The starting design was a 63-residue minibinder modelled against a LAGLIDADG homing endonuclease domain-containing protein from Caulerpa. Its second strand ran along an edge strand of the target and against a neighbouring helix, which the binder's own helix also touched. Every structure and ranking here is a prediction, with no affinity measurement behind it.

Target sequence: MDFKTRFQLVLNKFKKSPPQITTKYLYFLGGFLEGEGCLCVSIKNKQNKKIRVDPEFNICQHQKGIIHLIGFMFFFKTGGISFKTGSNATYVYKITNRKALKEKFIPYYKKYVFPFASQEKNQRFYIFQKIIDLFEQKVHLNKKGLAFQILPLVYEMSDNRKKTLKQLQDSVLIDY

Starting binder sequence: DRRDYYSLRLRYREDGERFEFSFRFPFDRNGRENRDFRDTLRQLRRALRDEDDYELEIRRRRR

Computed backbone of the complex, before any changes:
Amino acid sequence: MDFKTRFQLVLNKFKKSPPQITTKYLYFLGGFLEGEGCLCVSIKNKQNKKIRVDPEFNICQHQKGIIHLIGFMFFFKTGGISFKTGSNATYVYKITNRKALKEKFIPYYKKYVFPFASQEKNQRFYIFQKIIDLFEQKVHLNKKGLAFQILPLVYEMSDNRKKTLKQLQDSVLIDY
Amino acid sequence: DRRDYYSLRLRYREDGERFEFSFRFPFDRNGRENRDFRDTLRQLRRALRDEDDYELEIRRRRR
Repeated sequence: MDFKTRFQLVLNKFKKSPPQITTKYLYFLGGFLEGEGCLCVSIKNKQNKKIRVDPEFNICQHQKGIIHLIGFMFFFKTGGISFKTGSNATYVYKITNRKALKEKFIPYYKKYVFPFASQEKNQRFYIFQKIIDLFEQKVHLNKKGLAFQILPLVYEMSDNRKKTLKQLQDSVLIDY
Repeated sequence: DRRDYYSLRLRYREDGERFEFSFRFPFDRNGRENRDFRDTLRQLRRALRDEDDYELEIRRRRR
């Protein structure tokens, strides 16, 4: 199922038309991204102890503001909109595809968000961009690359550190 | 406002990439099925006609 079909399903679900994409509108969406957007990198640890690092952009909006999520989805030509589990009426737009993050999200942030975002948000973006670049170079497919190049950046970016960097590195270097 | 709803979740792959979307469809004030739910299902069945690597989950839930 291609993007056009997915997007039409979203439009029909919410009874919306795609917004007009103008420079002013892209800056307007940038304001929402700066305030509400998450530049996130999660660590997934399955029962077989295989560690996976998943970079993601996401942004939440109450269903009354769904047109802004539709605007992001329409501009980026990727991602998906899902109901936020546990909420009363909140939806989430996500981009998880690493190529789309590099080719679509990163250039957008640089042009429309970076000039206006807080220093803290932009520092987070810088680390996020480094991680995406390393994934595109396939550094993560090598255990040493994941442990010593990617995980230190993920750890620096983490807001909630349940494990030490060494514990995470040791988990990656174990042969499972 | 207390109403039943359908929860619809689709997961599928295209070119090695995973996609997911999920929607909720509250029943109307008379307790009848949401018309938008049936319309969405019809569109989805057309879109998935030639697809074989997807997971579609539909649940009726109470608020």

Binder Ser22 hydrogen-bonded to target Ser82 and Phe83, and binder Arg24 lay against that same phenylalanine. Binder Phe19, Phe21, Phe23 and Phe25 lined the target helix from Arg6 to Phe14, while binder Asp36 formed a salt bridge with target Lys15.

The first design changed serine 22 to asparagine and arginine 24 to glutamine, and it ranked far worse than the start. Asn22 kept the strand's hydrogen bonds, but Gln24 lost the backbone bond to target Tyr91, and binder Phe23 left target Val10. The strand may have shifted unfavorably, though neither substitution was tested alone.

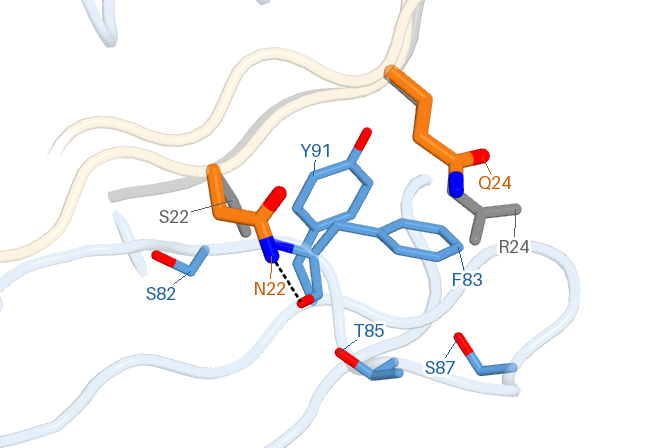
Serine 22 to asparagine and arginine 24 to glutamine near target Ser82, Phe83 and Tyr91, with old side chains gray, new ones orange and target residues blue. Dashes in these pictures mark polar contacts in a single prediction; some don't hold up in repeat predictions, and the text doesn't count them.

Changing glutamate 17 to tyrosine left the ranking about level, so the starting design stayed. Tyrosine still rested on target Asn97 but lacked glutamate's hydrogen bond to it, suggesting that this bond was dispensable or its loss was offset.

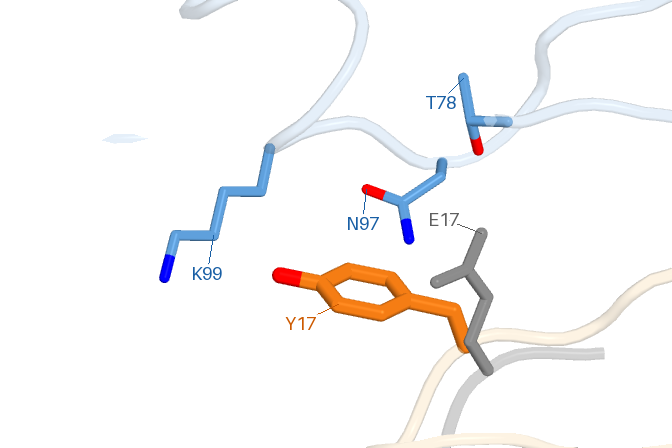
Glutamate 17 to tyrosine, with target Thr78, Asn97 and Lys99.

Serine 22 to glycine, together with arginine 24 to leucine, ranked better and became the best design so far. Gly22 added backbone pairing with target Ile81. Leu24 kept the backbone bonds to target Lys13 and Tyr91 and touched Asn88 as well as Phe83. On the binder's first strand, Ser7 and Arg9 now reached target Phe83, and Arg9 hydrogen-bonded to target Ser82. Removing a side chain may have let the strands approach more closely, while leucine offered a nonpolar partner for the aromatic ring. Their separate contributions were unresolved.

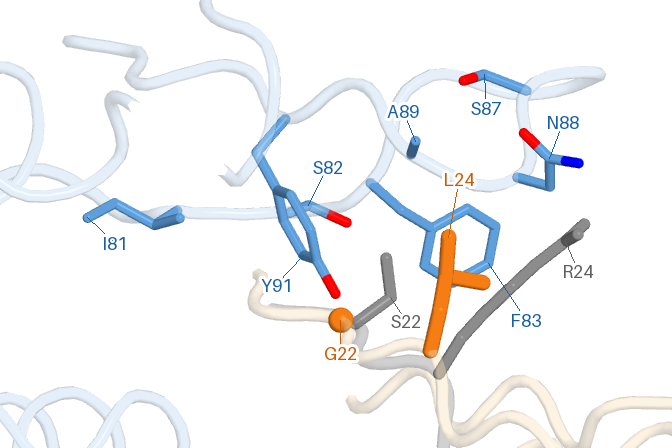
Arginine 24 to leucine and serine 22 to glycine, with target Ile81, Ser82, Phe83, Asn88 and Tyr91.

Leucine 44 to isoleucine, in the binder's helix, made little difference to the ranking and was not kept. Isoleucine sat more firmly on target Leu9, but binder Glu51 lost its hydrogen bond to the backbone of target Met1. Either hydrophobic isomer seemed adequate.

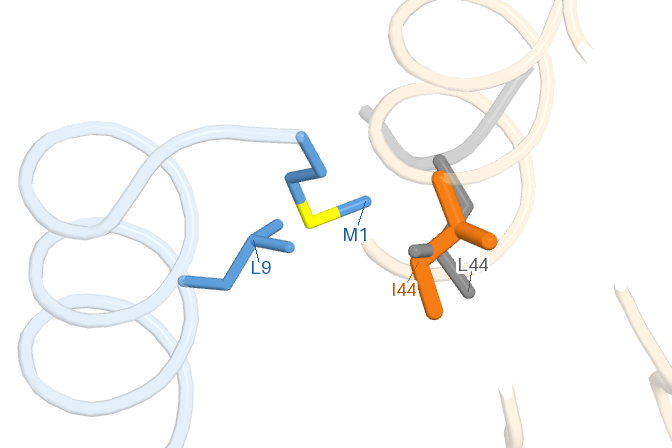
Leucine 44 to isoleucine, with target Met1 and Leu9.

A design combining arginine 9 to valine, glycine 22 to alanine and glutamate 51 to tyrosine ranked far worse. Short, nonpolar valine could not replace arginine's hydrogen bonds to target Ser82 and Thr85. Ala22 lost the pairing with target Ile81, and Tyr51 only grazed target Met1. Any of these losses could have mattered.

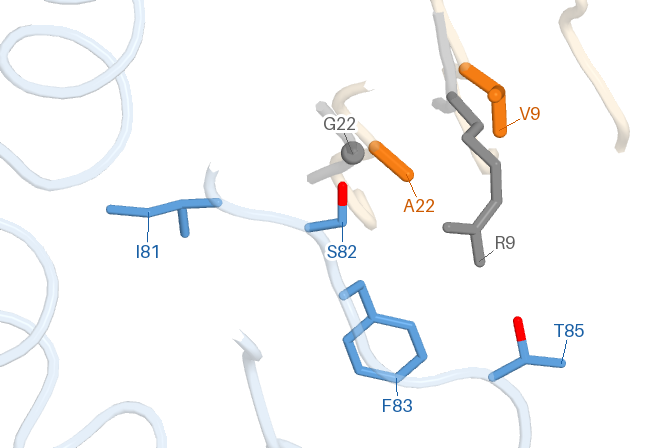
Glycine 22 to alanine and arginine 9 to valine, with target Ile81, Ser82, Phe83 and Thr85.

With arginine 63 to isoleucine, the ranking was essentially unchanged, and arginine stayed. This terminal residue had only brushed target Asn88, so little was given up when isoleucine made no lasting contact.

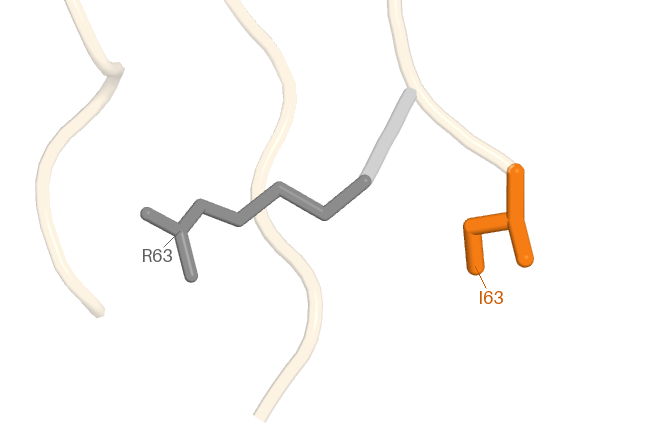
Arginine 63 to isoleucine, with the old binder laid onto the new pose and no target residue close enough to draw.

Leucine 10 to lysine, glutamate 20 to alanine and phenylalanine 21 to glutamine together ranked far worse, and no reliable complex was predicted. Glu20 had hydrogen-bonded to target Ser82, and Phe21 had covered target Met1, Arg6 and Leu9. Making two hydrophobic positions polar could have disturbed the interface or the binder's own fold.

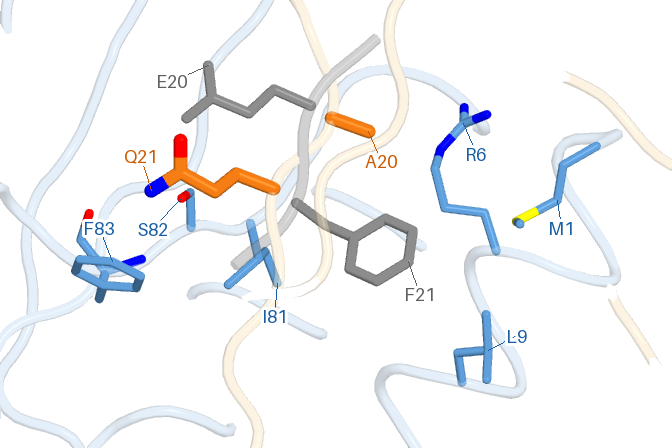
Phenylalanine 21 to glutamine and glutamate 20 to alanine, laid onto the earlier design's pose near target Met1, Arg6, Leu9 and Ser82.

The next design carried glutamate 17 to lysine, glutamate 20 to aspartate and leucine 24 to isoleucine. It too ranked far worse. Lys17 placed a positive charge near target Arg98, and the shorter Asp20 lost the hydrogen bond to target Ser82. Ile24 no longer engaged target Tyr91 or Asn88, perhaps because it branches closer to the backbone, and binder Ser7 and Arg9 left target Phe83.

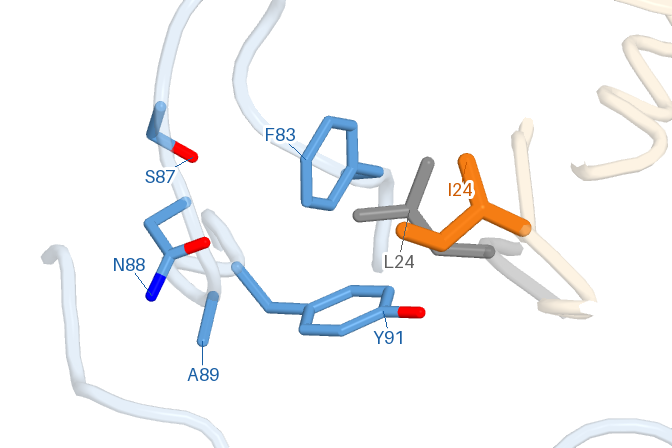
Leucine 24 to isoleucine, with target Phe83, Asn88 and Tyr91.

Changing glycine 22 to serine and leucine 24 to glutamine also gave a far worse ranking. The pairing with target Ile81 and the contact with target Asn88 disappeared, as did the contacts of binder Ser7 and Arg9 with target Phe83. Much of what had arrived with glycine and leucine thus left with them.

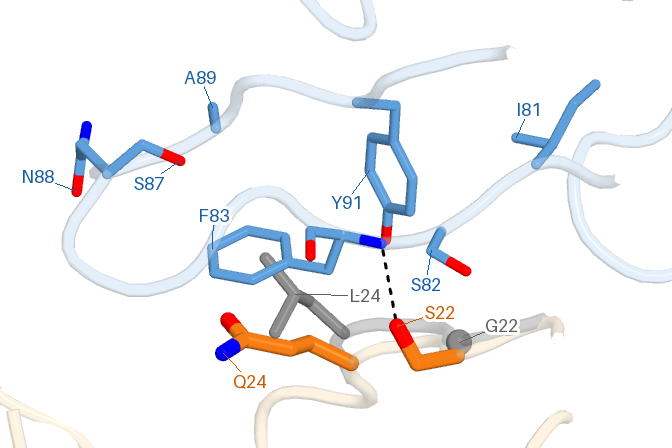
Leucine 24 to glutamine and glycine 22 to serine, with target Ile81, Phe83, Asn88 and Tyr91.

Glutamate 17 to leucine, leucine 24 to tyrosine and leucine 48 to isoleucine, made together, ranked far worse. Leu17 could not hydrogen-bond to target Asn97, and Ile48 largely withdrew from target Met1. The larger Tyr24 kept its backbone bonds but touched target Ala89 instead of Asn88, while binder Arg9 traded its bond to target Ser82 for one to the Phe83 backbone. These modest shifts did not clearly explain so large a drop.

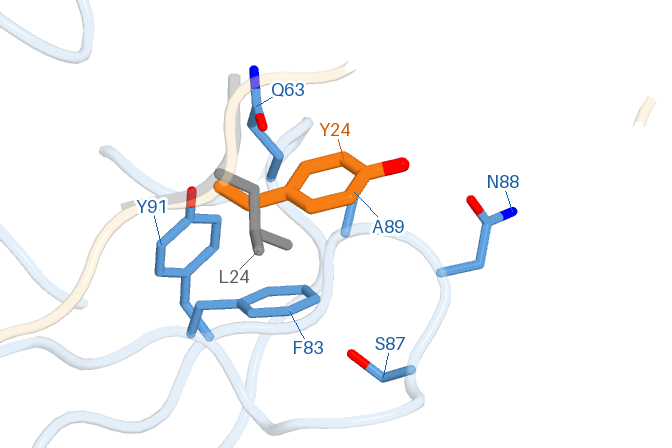
Leucine 24 to tyrosine, with target Phe83, Asn88, Ala89 and Tyr91.

The ranking was again far worse for phenylalanine 19 to tryptophan, phenylalanine 23 to serine and aspartate 36 to arginine. Trp19 added a contact with target Met1, but Ser23 gave up target Val10 and Phe14, keeping only Lys13. Arg36 broke the salt bridge with target Lys15. Lost hydrophobic burial and the charge reversal were both plausible causes.

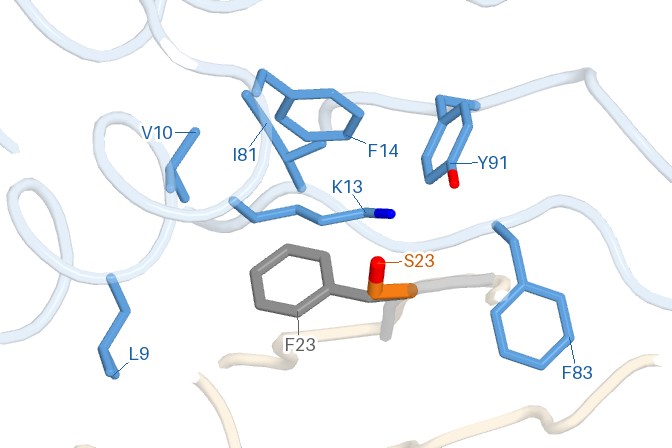
Phenylalanine 23 to serine, with target Val10, Lys13 and Phe14.

A design with glutamate 14 to aspartate, glutamate 20 to aspartate and leucine 24 to valine ranked worse. Position 14 had little contact before or after. Asp20 again failed to hydrogen-bond to target Ser82, and Val24, like isoleucine, lost target Tyr91 and Asn88. Since both of those designs contained Asp20, branching at position 24 could not be singled out.

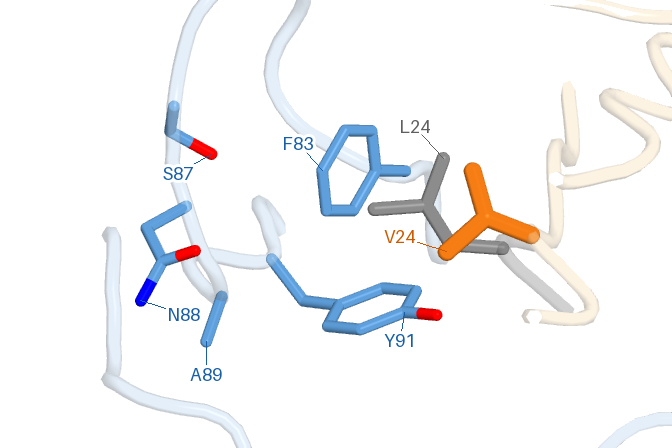
Leucine 24 to valine, with target Phe83, Asn88 and Tyr91.

Tyrosine 5 to leucine ranked better on its own and was carried forward. Leucine made less contact with target Asn88 than tyrosine had. However, binder Arg61 now hydrogen-bonded to target Asn88 and the Ser87 backbone, and binder Leu24 settled against target Tyr91. The smaller side chain may have made room for its neighbours to fit this target loop.

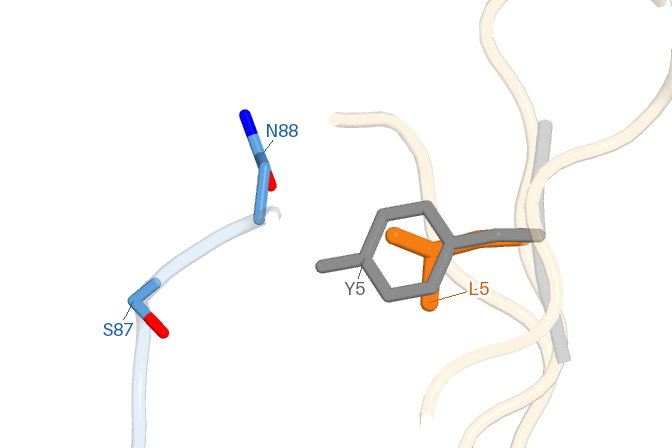
Tyrosine 5 to leucine, with target Ser87 and Asn88.

When glutamate 14 to tyrosine was paired with glycine 22 to methionine, the design ranked far worse and yielded no trustworthy binding arrangement. Glu14 had been peripheral, whereas Gly22 had paired with target Ile81 and Phe83, so crowding by methionine seemed the likelier cause.

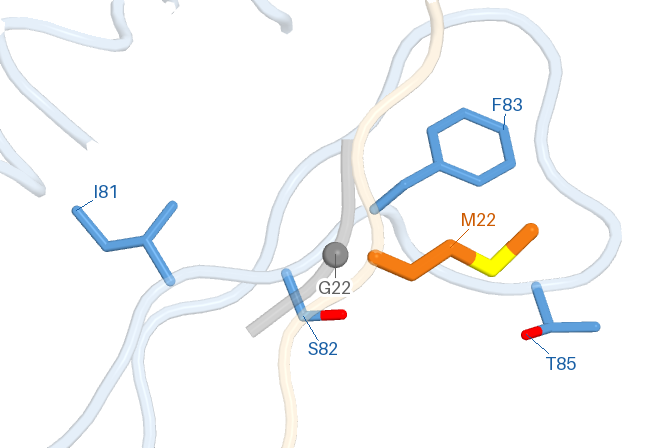
Glycine 22 to methionine, with target Ile81, Ser82, Phe83 and Thr85.

Arginine 9 to tyrosine, phenylalanine 23 to arginine and glutamate 51 to proline likewise ranked far worse, with the binder's placement uncertain. All three original residues had contacted the target. In particular, Phe23 had filled the site formed by target Val10, Lys13 and Phe14, which would be expected to suit a positive charge poorly.

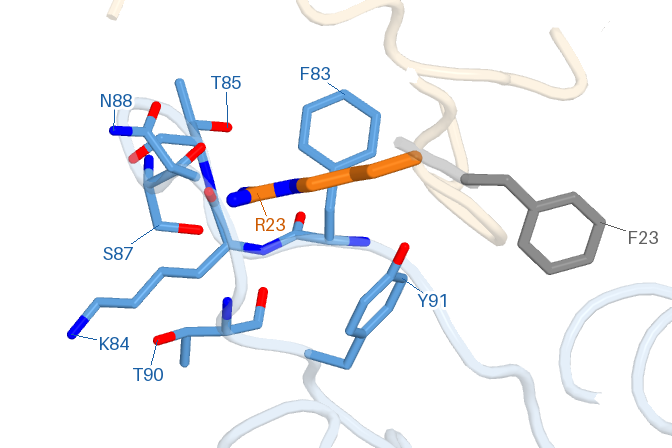
Phenylalanine 23 to arginine, laid onto the earlier design's pose near target Phe83 and Tyr91.

Substituting leucine 5 to serine and leucine 24 to glutamate ranked far worse. Ser5 had no stable target contact. Glu24 kept its backbone bonds but no longer lay against target Asn88 or Tyr91, and binder Ser7 and Arg9 left target Phe83. A carboxylate was probably a poor match for these aromatic surroundings.

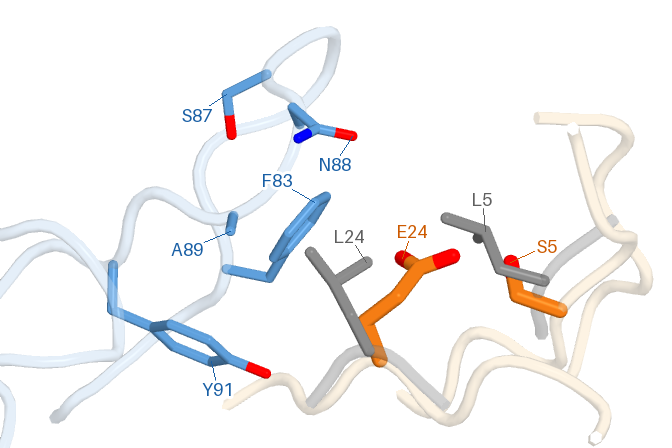
Leucine 24 to glutamate and leucine 5 to serine, with target Phe83, Asn88 and Tyr91.

Tyrosine 12 to phenylalanine, glutamate 17 to aspartate and phenylalanine 21 to leucine together ranked better, giving a new best design so far. Phe12 stayed on target Met1 and Arg6 without tyrosine's hydrogen bond, and Asp17 kept the bond to target Asn97. Leu21 retained only target Arg6. Binder Phe19 gained target Gly79, but binder Gly22 lost its bonds to target Ser82 and Phe83. The contacts did not explain the gain, and no one substitution could be credited.

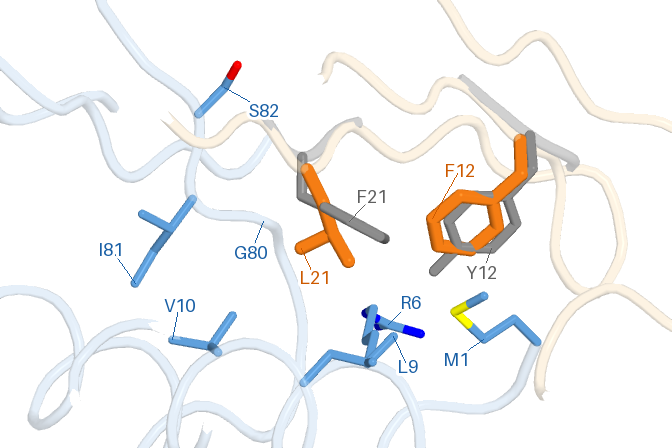
Phenylalanine 21 to leucine and tyrosine 12 to phenylalanine, with target Met1, Arg6 and Leu9.

A design with glycine 22 to aspartate, leucine 24 to glutamine and phenylalanine 25 to tyrosine ranked far worse. Asp22 restored backbone pairing with target Phe83, and Tyr25 stayed on target Lys13. Yet Gln24 lost side-chain contact with target Asn88 and Tyr91, and binder Leu5, Ser7 and Arg9 each lost a contact. Extra backbone pairing apparently did not compensate.

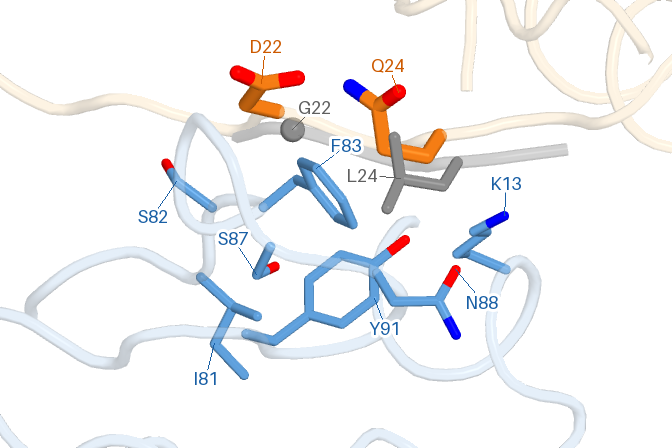
Leucine 24 to glutamine and glycine 22 to aspartate, with target Ile81, Phe83, Asn88 and Tyr91.

The best design overall carried Leu5, Phe12, Asp17, Leu21, Gly22 and Leu24. It ranked far better than the start, and its interface was predicted with confidence.

Final binder sequence: DRRDLYSLRLRFREDGDRFELGFLFPFDRNGRENRDFRDTLRQLRRALRDEDDYELEIRRRRR

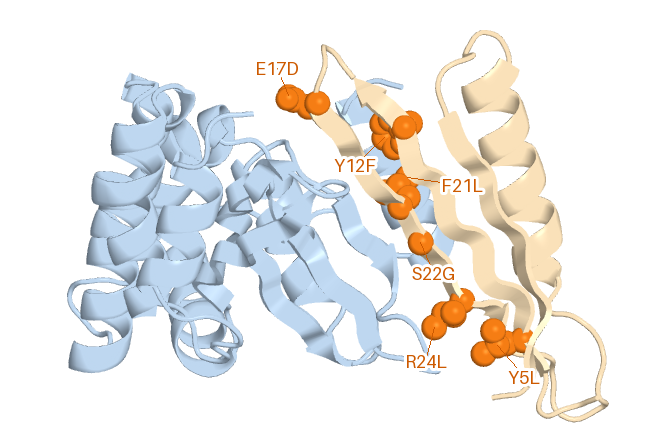
The whole final complex, with the target pale blue, the binder pale orange and the side chains that differ from the start as orange spheres.

For this target, the predictions favor a binder strand with glycine at position 22, paired with target Ile81, and leucine at 24, against target Phe83, Asn88 and Tyr91. Every design that replaced either ranked worse, although always with other substitutions present. Between them, the models favor a large hydrophobic residue, Phe23, on target Val10, Lys13 and Phe14. Binder Arg9 and Glu20 supply long polar side chains that reach target Ser82, and Asp36 complements target Lys15. Nonpolar residues at binder positions 12, 19, 21 and 44 cover the start of the target helix, and leucine is preferred to tyrosine at position 5. Positions 17, 44 and 63 tolerated the single substitutions tried. The predictions argue against adding a side chain at 22, placing polar residues at 21, 23 or 24, shortening Glu20, or putting positive charges beside target Lys15 and Arg98.